Client: The target is a histidine triad nucleotide-binding protein from Nakamurella antarctica: MSVEEREFCVFCAIAAGDLPADIVSRSDDVLAFRDLAPKAPTHILLIPTEHYANAAELACARPATAAQLISMAASIAAEEGVGDGYRLIFNTGEKGGQTVFHAHLHLLAGRGMPGF

My starting antibody Fv, numbered sequentially along each chain, is: VH: QVQLQQSDAELVKPGASVKISCKASGYGSNKFKMHWAKQKPEQGLEWIGYIKPKDGDTKYNEKFKGKATLTADKSSSTAYMQLNSLTSEDSAVYFCKRGKLAHWGQGTTLTVSS VL: DIQMTQSPASLSVSVGETVTITCRASENINNRLAWYQQKQGKSPQLLVYAASNLLDGVPSRFSGSGSGTQYSLKINSLQSEDFGSYYCQHYGSSSLTFGGGTRLEIK

Predicted starting complex, target first:
């Protein structure tokens, strides 16, 4: 019996149903759940159920799943009543603000946000 | 919100069989493994096995092969554990558990008395 | 199969004391170690996962540590609600393995 060699991933554990999460939507390939420390009135995380370190790796290996993160986020924004304005963010790498190294899309809405 | 609701306590005679249920509610509940564990009074927890409700895949602790049979009905999101040829050693609280970590049923007390 | 040896089996302590419970695995389990608290008549409640990660809502007086084959749960400044049983669990394979448990009793 082998022990897993890969470092523990909290998002893999959530996708597997091992840890609690406030699930808002799911498919076979994508899971959406509320952030525990929201940065906006609507702050939802969308993840692939398979483990990829960041959005670029996900998009390379599973382009349809990467697209589904965005389409599911749009559907959720409509259901949350924020379809008229939301921001989708991928953080990549520690310097880019990524703290969990499993690809995840932030859906942020419900307050005004400065443009670029 | 995940809730695991187990069937009521059972009082049975030696030699009988019993079937304990665990109904899962919440998102995609039939996609996750349902584990079972045994706890005798004032003793530790023993893993019995799991079933994956979607396709019926099972794995058993060798100690419980022949004693326990795990089944599931994915249409009702309910997992079952049947215990056969009951003896006083089978008197315990039995838990269902979704996944490896956080989610437990409330437990079902089985009493086997002569 | 992986064996989990938990110690001590029981411990009688006073409120305010610091308690350490240990688990030894028969081989490296790569920090796939959880700690549970169980009150009498209740289901186990997850405290710590991945050896050191506290589940949200668990008081900060609880902490987990260790690596490889040696793991510990520490309870600083014990409170009256902390009495009960504690279990470690290995979860790094498709099977689950529990330690023998530690009963924490008021002195």
């Amino acid at each position: 019996m082998s022990v897993e060699e890969r470092e523990f991933c909290v998002f893999c554990a959530i996708a597997a149903g091992d840890l609690p999460a406030d699930i808002v939507s799911r498919s076979d390939d994508v899971l959406a759940f509320r952030d525990l420390a929201p940065k906006a009135p609507t702050h939802i995380l969308l993840i692939p159920t398979e483990h990829y370190a960041n959005a670029a790796e996900l998009a390379c290996a599973r382009p349809a799943t990467a697209a589904q993160l965005i389409s599911m986020a749009a559907s959720i924004a409509a259901e949350e009543g924020v379809g008229d304005g939301y921001r989708l963010i991928f953080n990549t790498g520690e310097k880019g603000g990524q703290t969990v190294f499993h690809a995840h899309l932030h859906l942020l809405a419900g307050r005004g946000m400065p443009g670029f | 919100q995940v809730q695991l609701q187990q069937s009521d306590a059972e009082l049975v005679k030696p030699g009988a069989s019993v079937k304990i249920s665990c109904k899962a509610s919440g998102y995609g509940s039939n996609k996750f493994k349902m584990h079972w564990a045994k706890q005798k009074p004032e003793q530790g927890l023993e893993w019995i096995g799991y079933i994956k409700p979607k396709d019926g895949d099972t794995k058993y602790n060798e100690k419980f092969k022949g004693k326990a049979t795990l089944t599931a009905d994915k249409s009702s999101s309910t997992a079952y554990m049947q215990l056969n040829s009951l003896t006083s050693e089978d008197s315990a609280v039995y838990f269902c558990k979704r996944g490896k970590l956080a989610h437990w049923g409330q437990g079902t007390t089985l009493t086997v008395s002569s | 199969d992986i064996q989990m040896t938990q110690s001590p089996a029981s411990l009688s302590v006073s409120v305010g004391e610091t308690v350490t419970i240990t688990c030894r695995a028969s081989e490296n389990i790569n920090n796939r170690l959880a700690w549970y608290q169980q009150k009498q008549g209740k289901s186990p409640q997850l405290l710590v996962y991945a050896a050191s990660n506290l589940l949200d809502g668990v008081p900060s007086r609880f902490s987990g540590s260790g690596s490889g084959t040696q793991y510990s749960l520490k309870i600083n400044s014990l409170q009256s609600e902390d009495f009960g049983s504690y279990y470690c669990q290995h979860y790094g394979s498709s099977s689950l393995t529990f330690g023998g448990g530690t009963r924490l009793e008021i002195k």

Consultant: All the structures and binding outcomes here are computed, not measured.

Client: Heavy-chain G28 has no steady contact with the target. Describe the change in predicted affinity resulting from G28T.

Consultant: Predicted affinity falls, and the mutant has no reliable pose, so contacts cannot explain why. The starting sequence remains the working design.

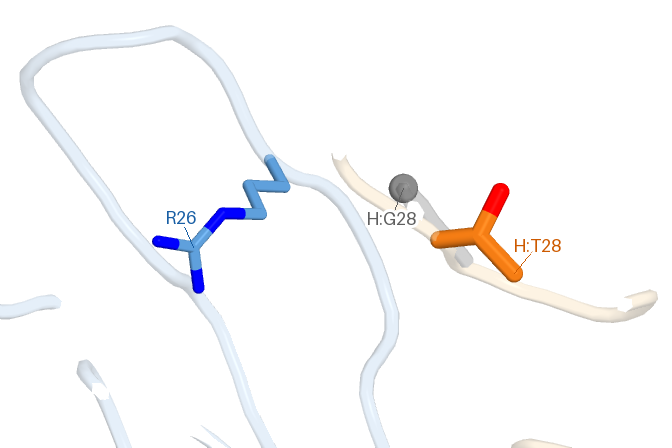
Heavy-chain G28T near target R26, with the old residue gray, the new one orange and the target blue. Here and below, any dashes link polar atoms that lie close in one sampled model; a bond that most other predictions lack is treated as absent in the text.

Client: Heavy-chain G99 grazes target G17 and D18, and light-chain D56 rests against target L36. How does G99F/D56L change affinity?

Consultant: It probably lowers it. The binding geometry is uncertain. Phenylalanine may crowd the target loop, but either replacement could be responsible.

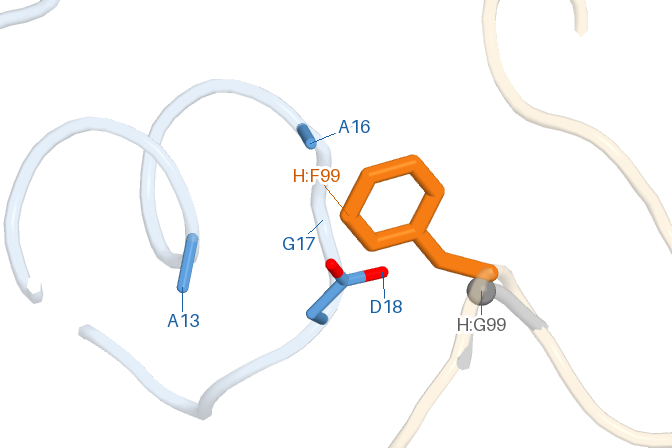
Heavy-chain G99F, overlaid on the earlier pose, near target G17 and D18.

Client: Heavy-chain L101 packs against target D18 and L19, while heavy-chain G28 lacks a steady partner. If G28S/L101V were built, would it beat the working design?

Consultant: Probably not; it would fall short. No dependable pose emerges. The shorter valine might reach target L19 less well, though its effect cannot be separated from serine's.

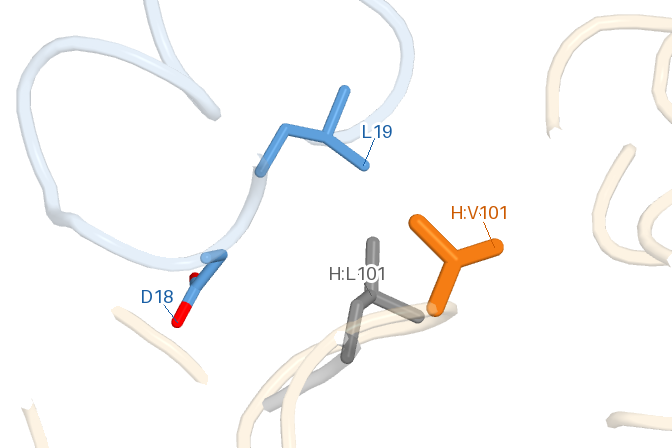
Heavy-chain L101V beside target D18 and L19.

Client: Heavy-chain Y27, in CDR-H1, lies against target I23 and R26. Before I order Y27L, does it hurt binding?

Consultant: No, it is predicted to help, and it joins the working design. Leucine contacts target I23 and V24, while heavy-chain K54 gains a salt bridge to target D28. An aliphatic side chain plausibly suits those hydrophobic neighbours, and the new charge pair may contribute.

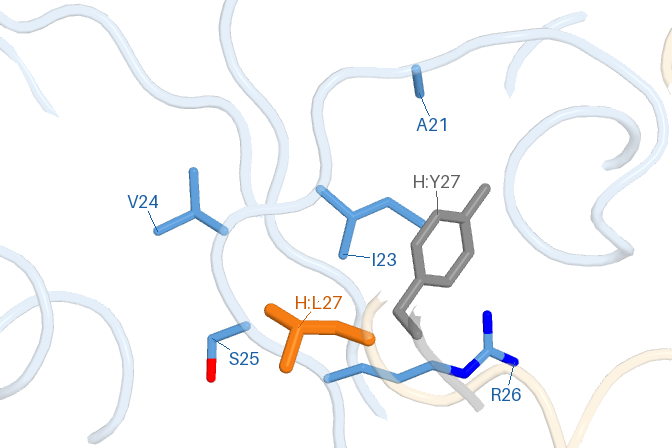
Heavy-chain Y27L among target I23, V24 and R26.

Client: Heavy-chain A102 shares a backbone hydrogen bond with target D18 and touches P20. Light-chain Y91 sits against target F8. Does A102D/Y91R weaken or strengthen binding?

Consultant: It weakens predicted binding sharply, leaving no trustworthy pose. Aspartate could repel target D18, and arginine may be a poor substitute for an aromatic ring beside F8.

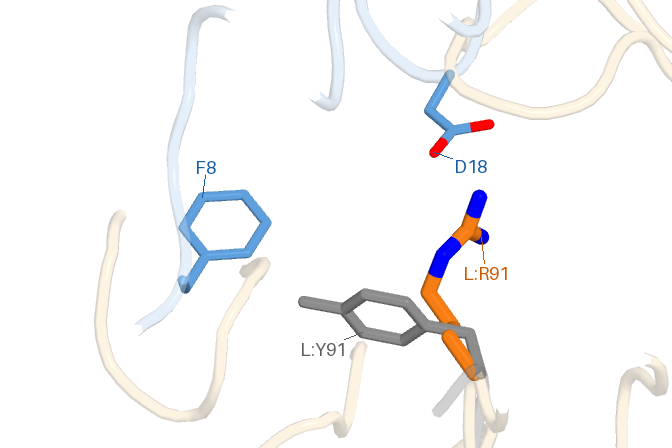
Light-chain Y91R, overlaid on the earlier pose, near target F8 and D18.

Client: Light-chain S93, in CDR-L3, makes no consistent target contact. What happens to predicted affinity with S93K?

Consultant: It holds steady. Lysine only brushes target E4, apparently too little for the opposite charges to matter. The working design keeps serine.

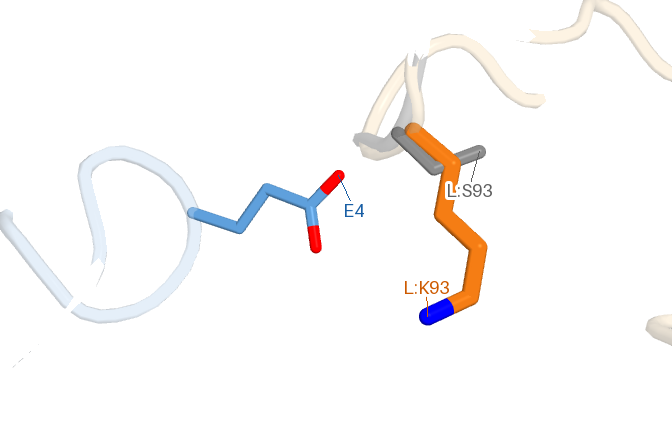
Light-chain S93K near target E4.

Client: Heavy-chain G28 now grazes target R26. Light-chain R32 hydrogen-bonds to the target R6 backbone and leans on F8. How does G28T/R32Y change affinity?

Consultant: It probably lowers it a great deal. Without a credible pose, I cannot trace the loss to a particular contact or to either replacement.

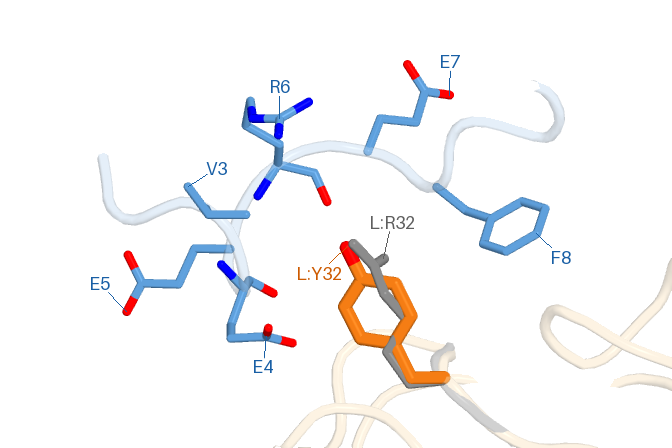
Light-chain R32Y, overlaid on the earlier pose, near target E4, R6 and F8.

Client: Light-chain L55 covers target P20, and light-chain S93 has no stable partner. Would an L55G/S93P mutant outbind the working design?

Consultant: Probably not; it would fall far short, and its placement is unresolved. Glycine removes a hydrophobic partner for target P20, while proline could distort CDR-L3. Either might account for the drop.

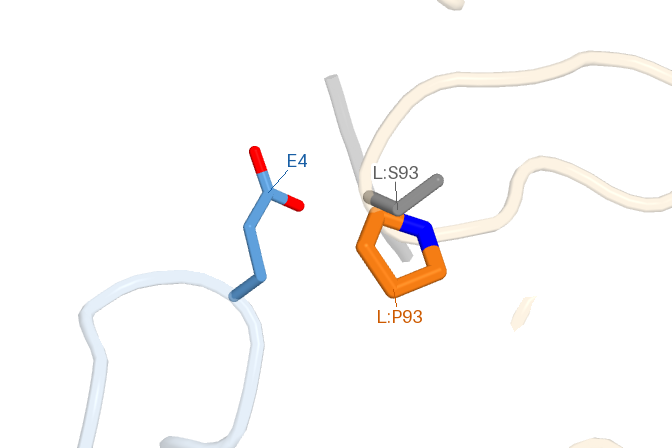
Light-chain S93P near target E4.

Client: Light-chain N30 hydrogen-bonds to the target E5 backbone, and light-chain A50 touches target F8. Before N30E/A50M goes on the order sheet, does it hurt binding?

Consultant: Yes, predicted binding suffers, and the new contacts are uncertain. Glutamate lacks asparagine's side-chain hydrogen-bond donor and may be repelled by target E4 and E5. Methionine could also be too large beside F8.

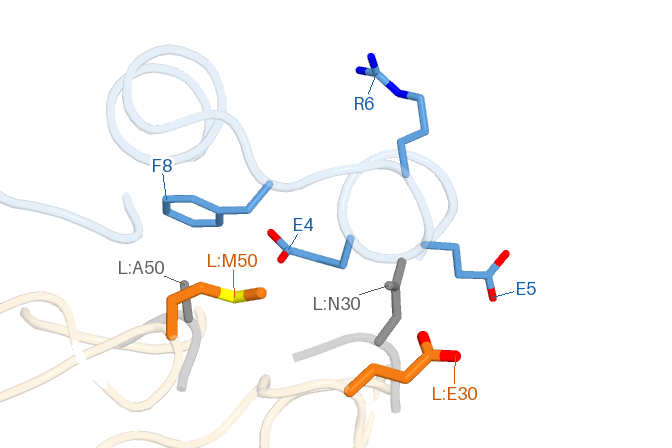
Light-chain N30E/A50M with target E4, E5, R6 and F8.

Client: Heavy-chain K31 forms a salt bridge with target D28, and light-chain N30 bonds to the target E5 backbone. Does K31N/N30Y weaken or strengthen binding?

Consultant: It is expected to weaken it greatly, with no well-defined pose. Giving up both a charge pair and a small hydrogen-bonding amide may explain that, but their shares are unknown.

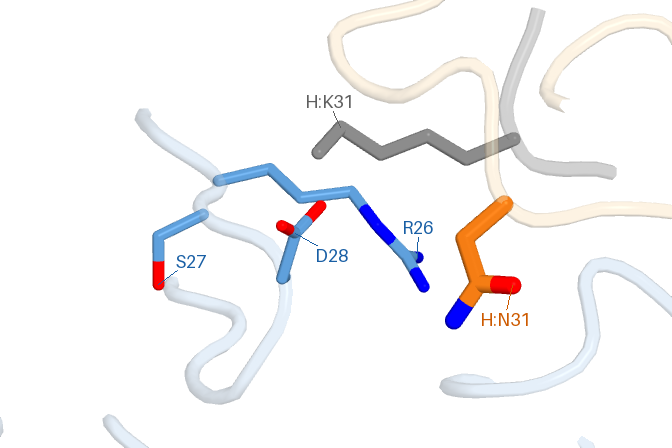
Heavy-chain K31N, overlaid on the earlier pose, near target R26 and D28.

Client: Heavy-chain L101 contacts target D18 and L19, and light-chain Y91 contacts target F8. Describe the change in predicted affinity with L101G/Y91F.

Consultant: It falls steeply, and no reliable complex emerges. Phenylalanine keeps the ring, whereas glycine deletes leucine's whole side chain. I suspect lost packing at target L19, although this mutant does not isolate it.

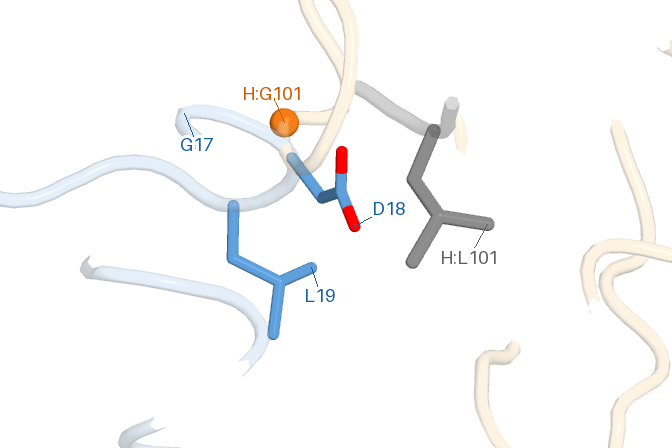
Heavy-chain L101G, overlaid on the earlier pose, beside target G17, D18 and L19.

Client: Heavy-chain F32 lies across target A16, G17 and R26, and heavy-chain G99 skims target G17 and D18. How does F32M/G99F change affinity?

Consultant: It probably lowers it substantially. The pose is doubtful, but methionine gives up a flat packing surface. Both mutants containing G99F fare poorly, suggesting limited room there without proving it.

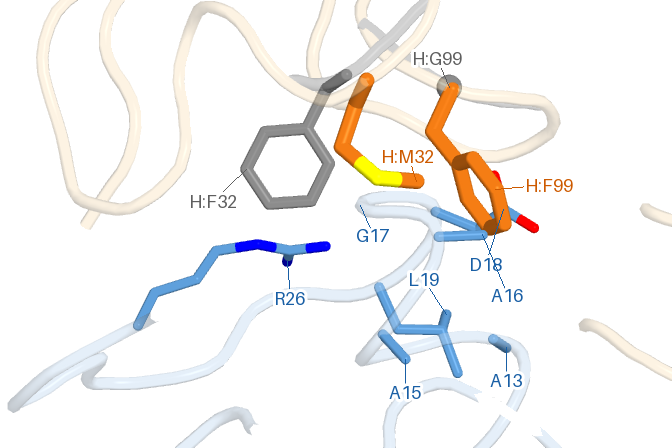
Heavy-chain F32M/G99F, overlaid on the earlier pose, near target A16, G17, D18 and R26.

Client: Heavy-chain K54, in CDR-H2, has a salt bridge to target D28. Assuming K54F were built, would it beat the working design?

Consultant: Probably not; it would fall short. Phenylalanine finds no lasting target contact, so the likely cost is a charge pair lost with no packing in return.

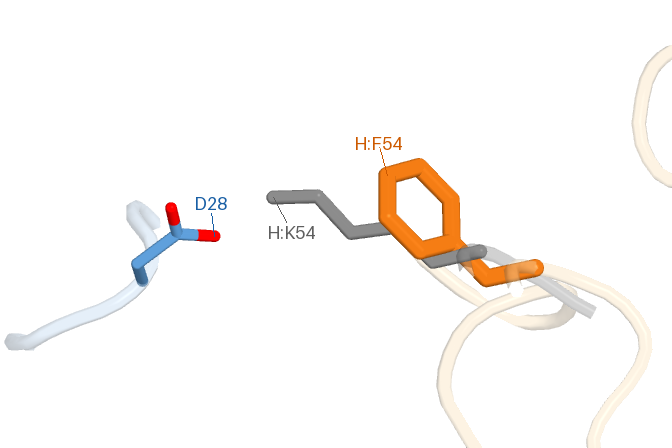
Heavy-chain K54F near target D28.

Client: Heavy-chain H103 rests on target P20. Light-chain R32 bonds to the target R6 backbone and touches F8. Before I order H103Y/R32Y, does it hurt binding?

Consultant: No, it is predicted to help, and both replacements enter the working design. Heavy-chain Y103 covers target L19 and P20. Light-chain Y32 packs against target E4 and F8 and hydrogen-bonds to the R6 and E7 backbones, while light-chain I2 picks up target V3. The tyrosines seem to broaden packing while preserving hydrogen bonding.

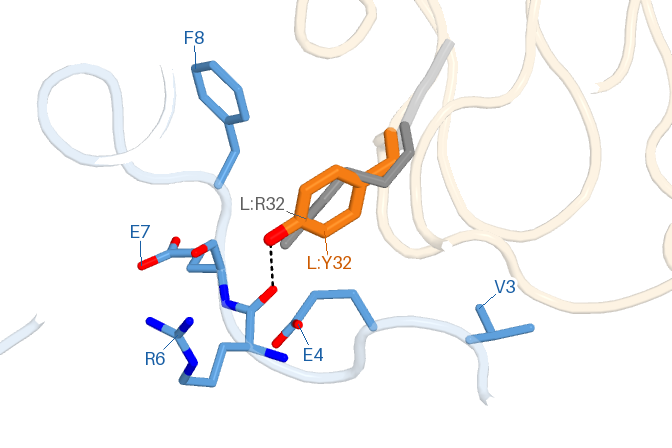
Light-chain R32Y among target E4, R6, E7 and F8.

Client: Heavy-chain L101 sits against target D18 and L19, and light-chain L55 against target P20. Does L101E/L55W weaken or strengthen binding?

Consultant: It weakens modelled binding severely, with no convincing pose. Glutamate probably suits neither acidic D18 nor hydrophobic L19 on the target, and tryptophan may crowd P20.

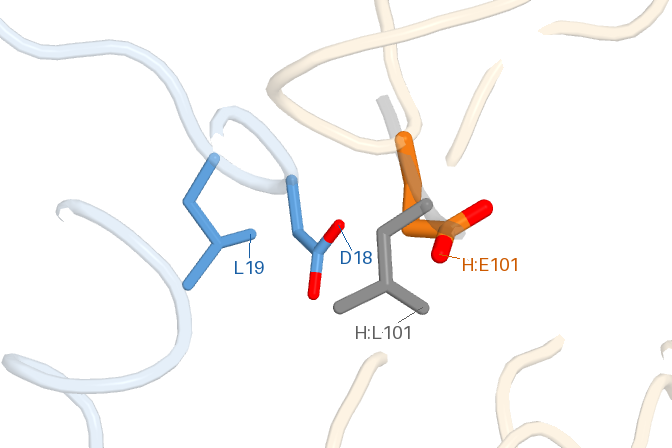
Heavy-chain L101E, overlaid on the earlier pose, beside target D18 and L19.

Client: Light-chain Y32 contacts target E4 and F8 and bonds to the R6 and E7 backbones. What does Y32R do to predicted affinity?

Consultant: It falls. Arginine makes a salt bridge with target E4 and keeps the R6 and F8 contacts, but loses the E7 bond. Light-chain I2 and Y91 also lose target V3 and F8, respectively. This isolates a benefit of tyrosine in this background, where its packing and hydrogen bonding apparently outweigh a salt bridge. Tyrosine stays.

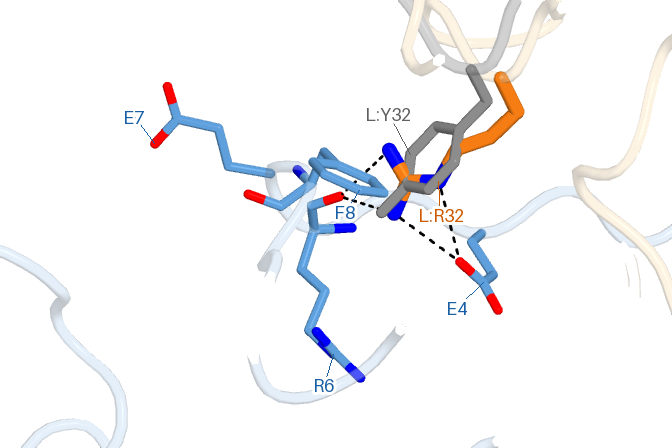
Light-chain Y32R among target E4, R6, E7 and F8.

Client: Heavy-chain K100 lies against target D18 and hydrogen-bonds to it through its own backbone. How does K100R change affinity?

Consultant: It probably leaves it unchanged. Arginine keeps those contacts and adds a salt bridge to target D18, but heavy-chain L27 loses target I23 and light-chain Y32 loses its bond to target E7. The changes may cancel, and lysine stays.

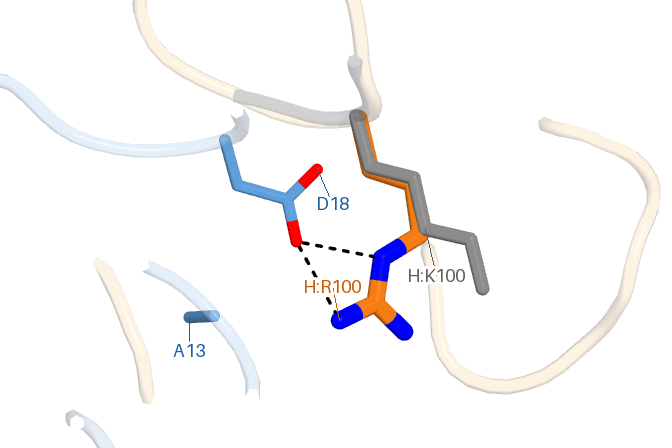
Heavy-chain K100R near target A13 and D18.

Client: Heavy-chain L27 now touches target I23 and S25, while heavy-chain G28 has no steady contact. If L27Y/G28T were built, would it beat the working design?

Consultant: Most likely, yes, so both are kept. Tyrosine packs against target I23 and R26, and threonine's backbone hydrogen-bonds to R26. Heavy-chain L101 gains target F8, while heavy-chain F32 and K100 lose packing against target R26 and D18, respectively. The heavy-chain K54 salt bridge also goes. G28T was unfavorable beside this same tyrosine in the starting sequence, so its value seems to depend on the rest of the interface.

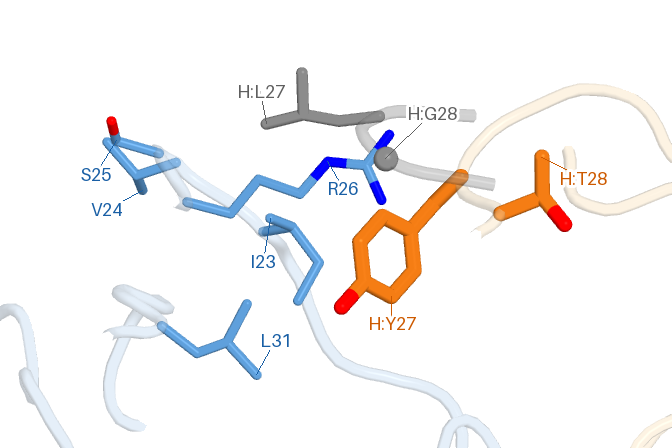
Heavy-chain L27Y/G28T near target I23, S25 and R26.

Client: Which design comes out best overall?

Consultant: That last mutant, predicted to bind far better than the start, with a confidently modelled interface. It carries heavy-chain G28T/H103Y and light-chain R32Y: VH: QVQLQQSDAELVKPGASVKISCKASGYTSNKFKMHWAKQKPEQGLEWIGYIKPKDGDTKYNEKFKGKATLTADKSSSTAYMQLNSLTSEDSAVYFCKRGKLAYWGQGTTLTVSS VL: DIQMTQSPASLSVSVGETVTITCRASENINNYLAWYQQKQGKSPQLLVYAASNLLDGVPSRFSGSGSGTQYSLKINSLQSEDFGSYYCQHYGSSSLTFGGGTRLEIK

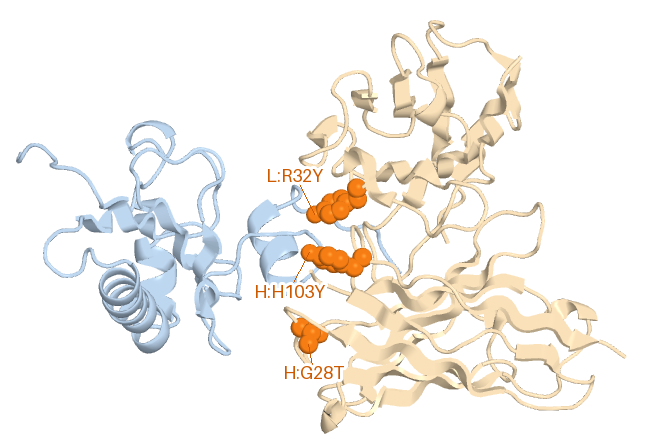
The final complex, with the target pale blue, the binder pale orange and side chains that differ from the start as orange spheres.

Client: What does this target want from a binder?

Consultant: The predictions favor hydrophobic packing and backbone hydrogen bonds along two target loops. Around target F8, they favor light-chain tyrosines at 32, 49 and 91 and a small A50, with light-chain N30 bonding to the nearby target backbone. Of these, Y32 has the most direct support.

Along target A16 to P20, they favor aromatic heavy-chain F32 and Y103, with leucines at heavy-chain 101 and light-chain 55. Heavy-chain R98 bonds to the target G17 backbone, and the backbones of heavy-chain K100 and A102 hold target D18. With the two new tyrosines present, heavy-chain Y27 and T28 suit the patch around target I23 and R26.

They argue against shrinking those leucines, adding bulk at heavy-chain G99, or placing acidic residues near target E4, E5 or D18, although these warnings come from paired replacements. An extra salt bridge does not guarantee a predicted gain, and a replacement that fares poorly in one background can deserve another look in a different one.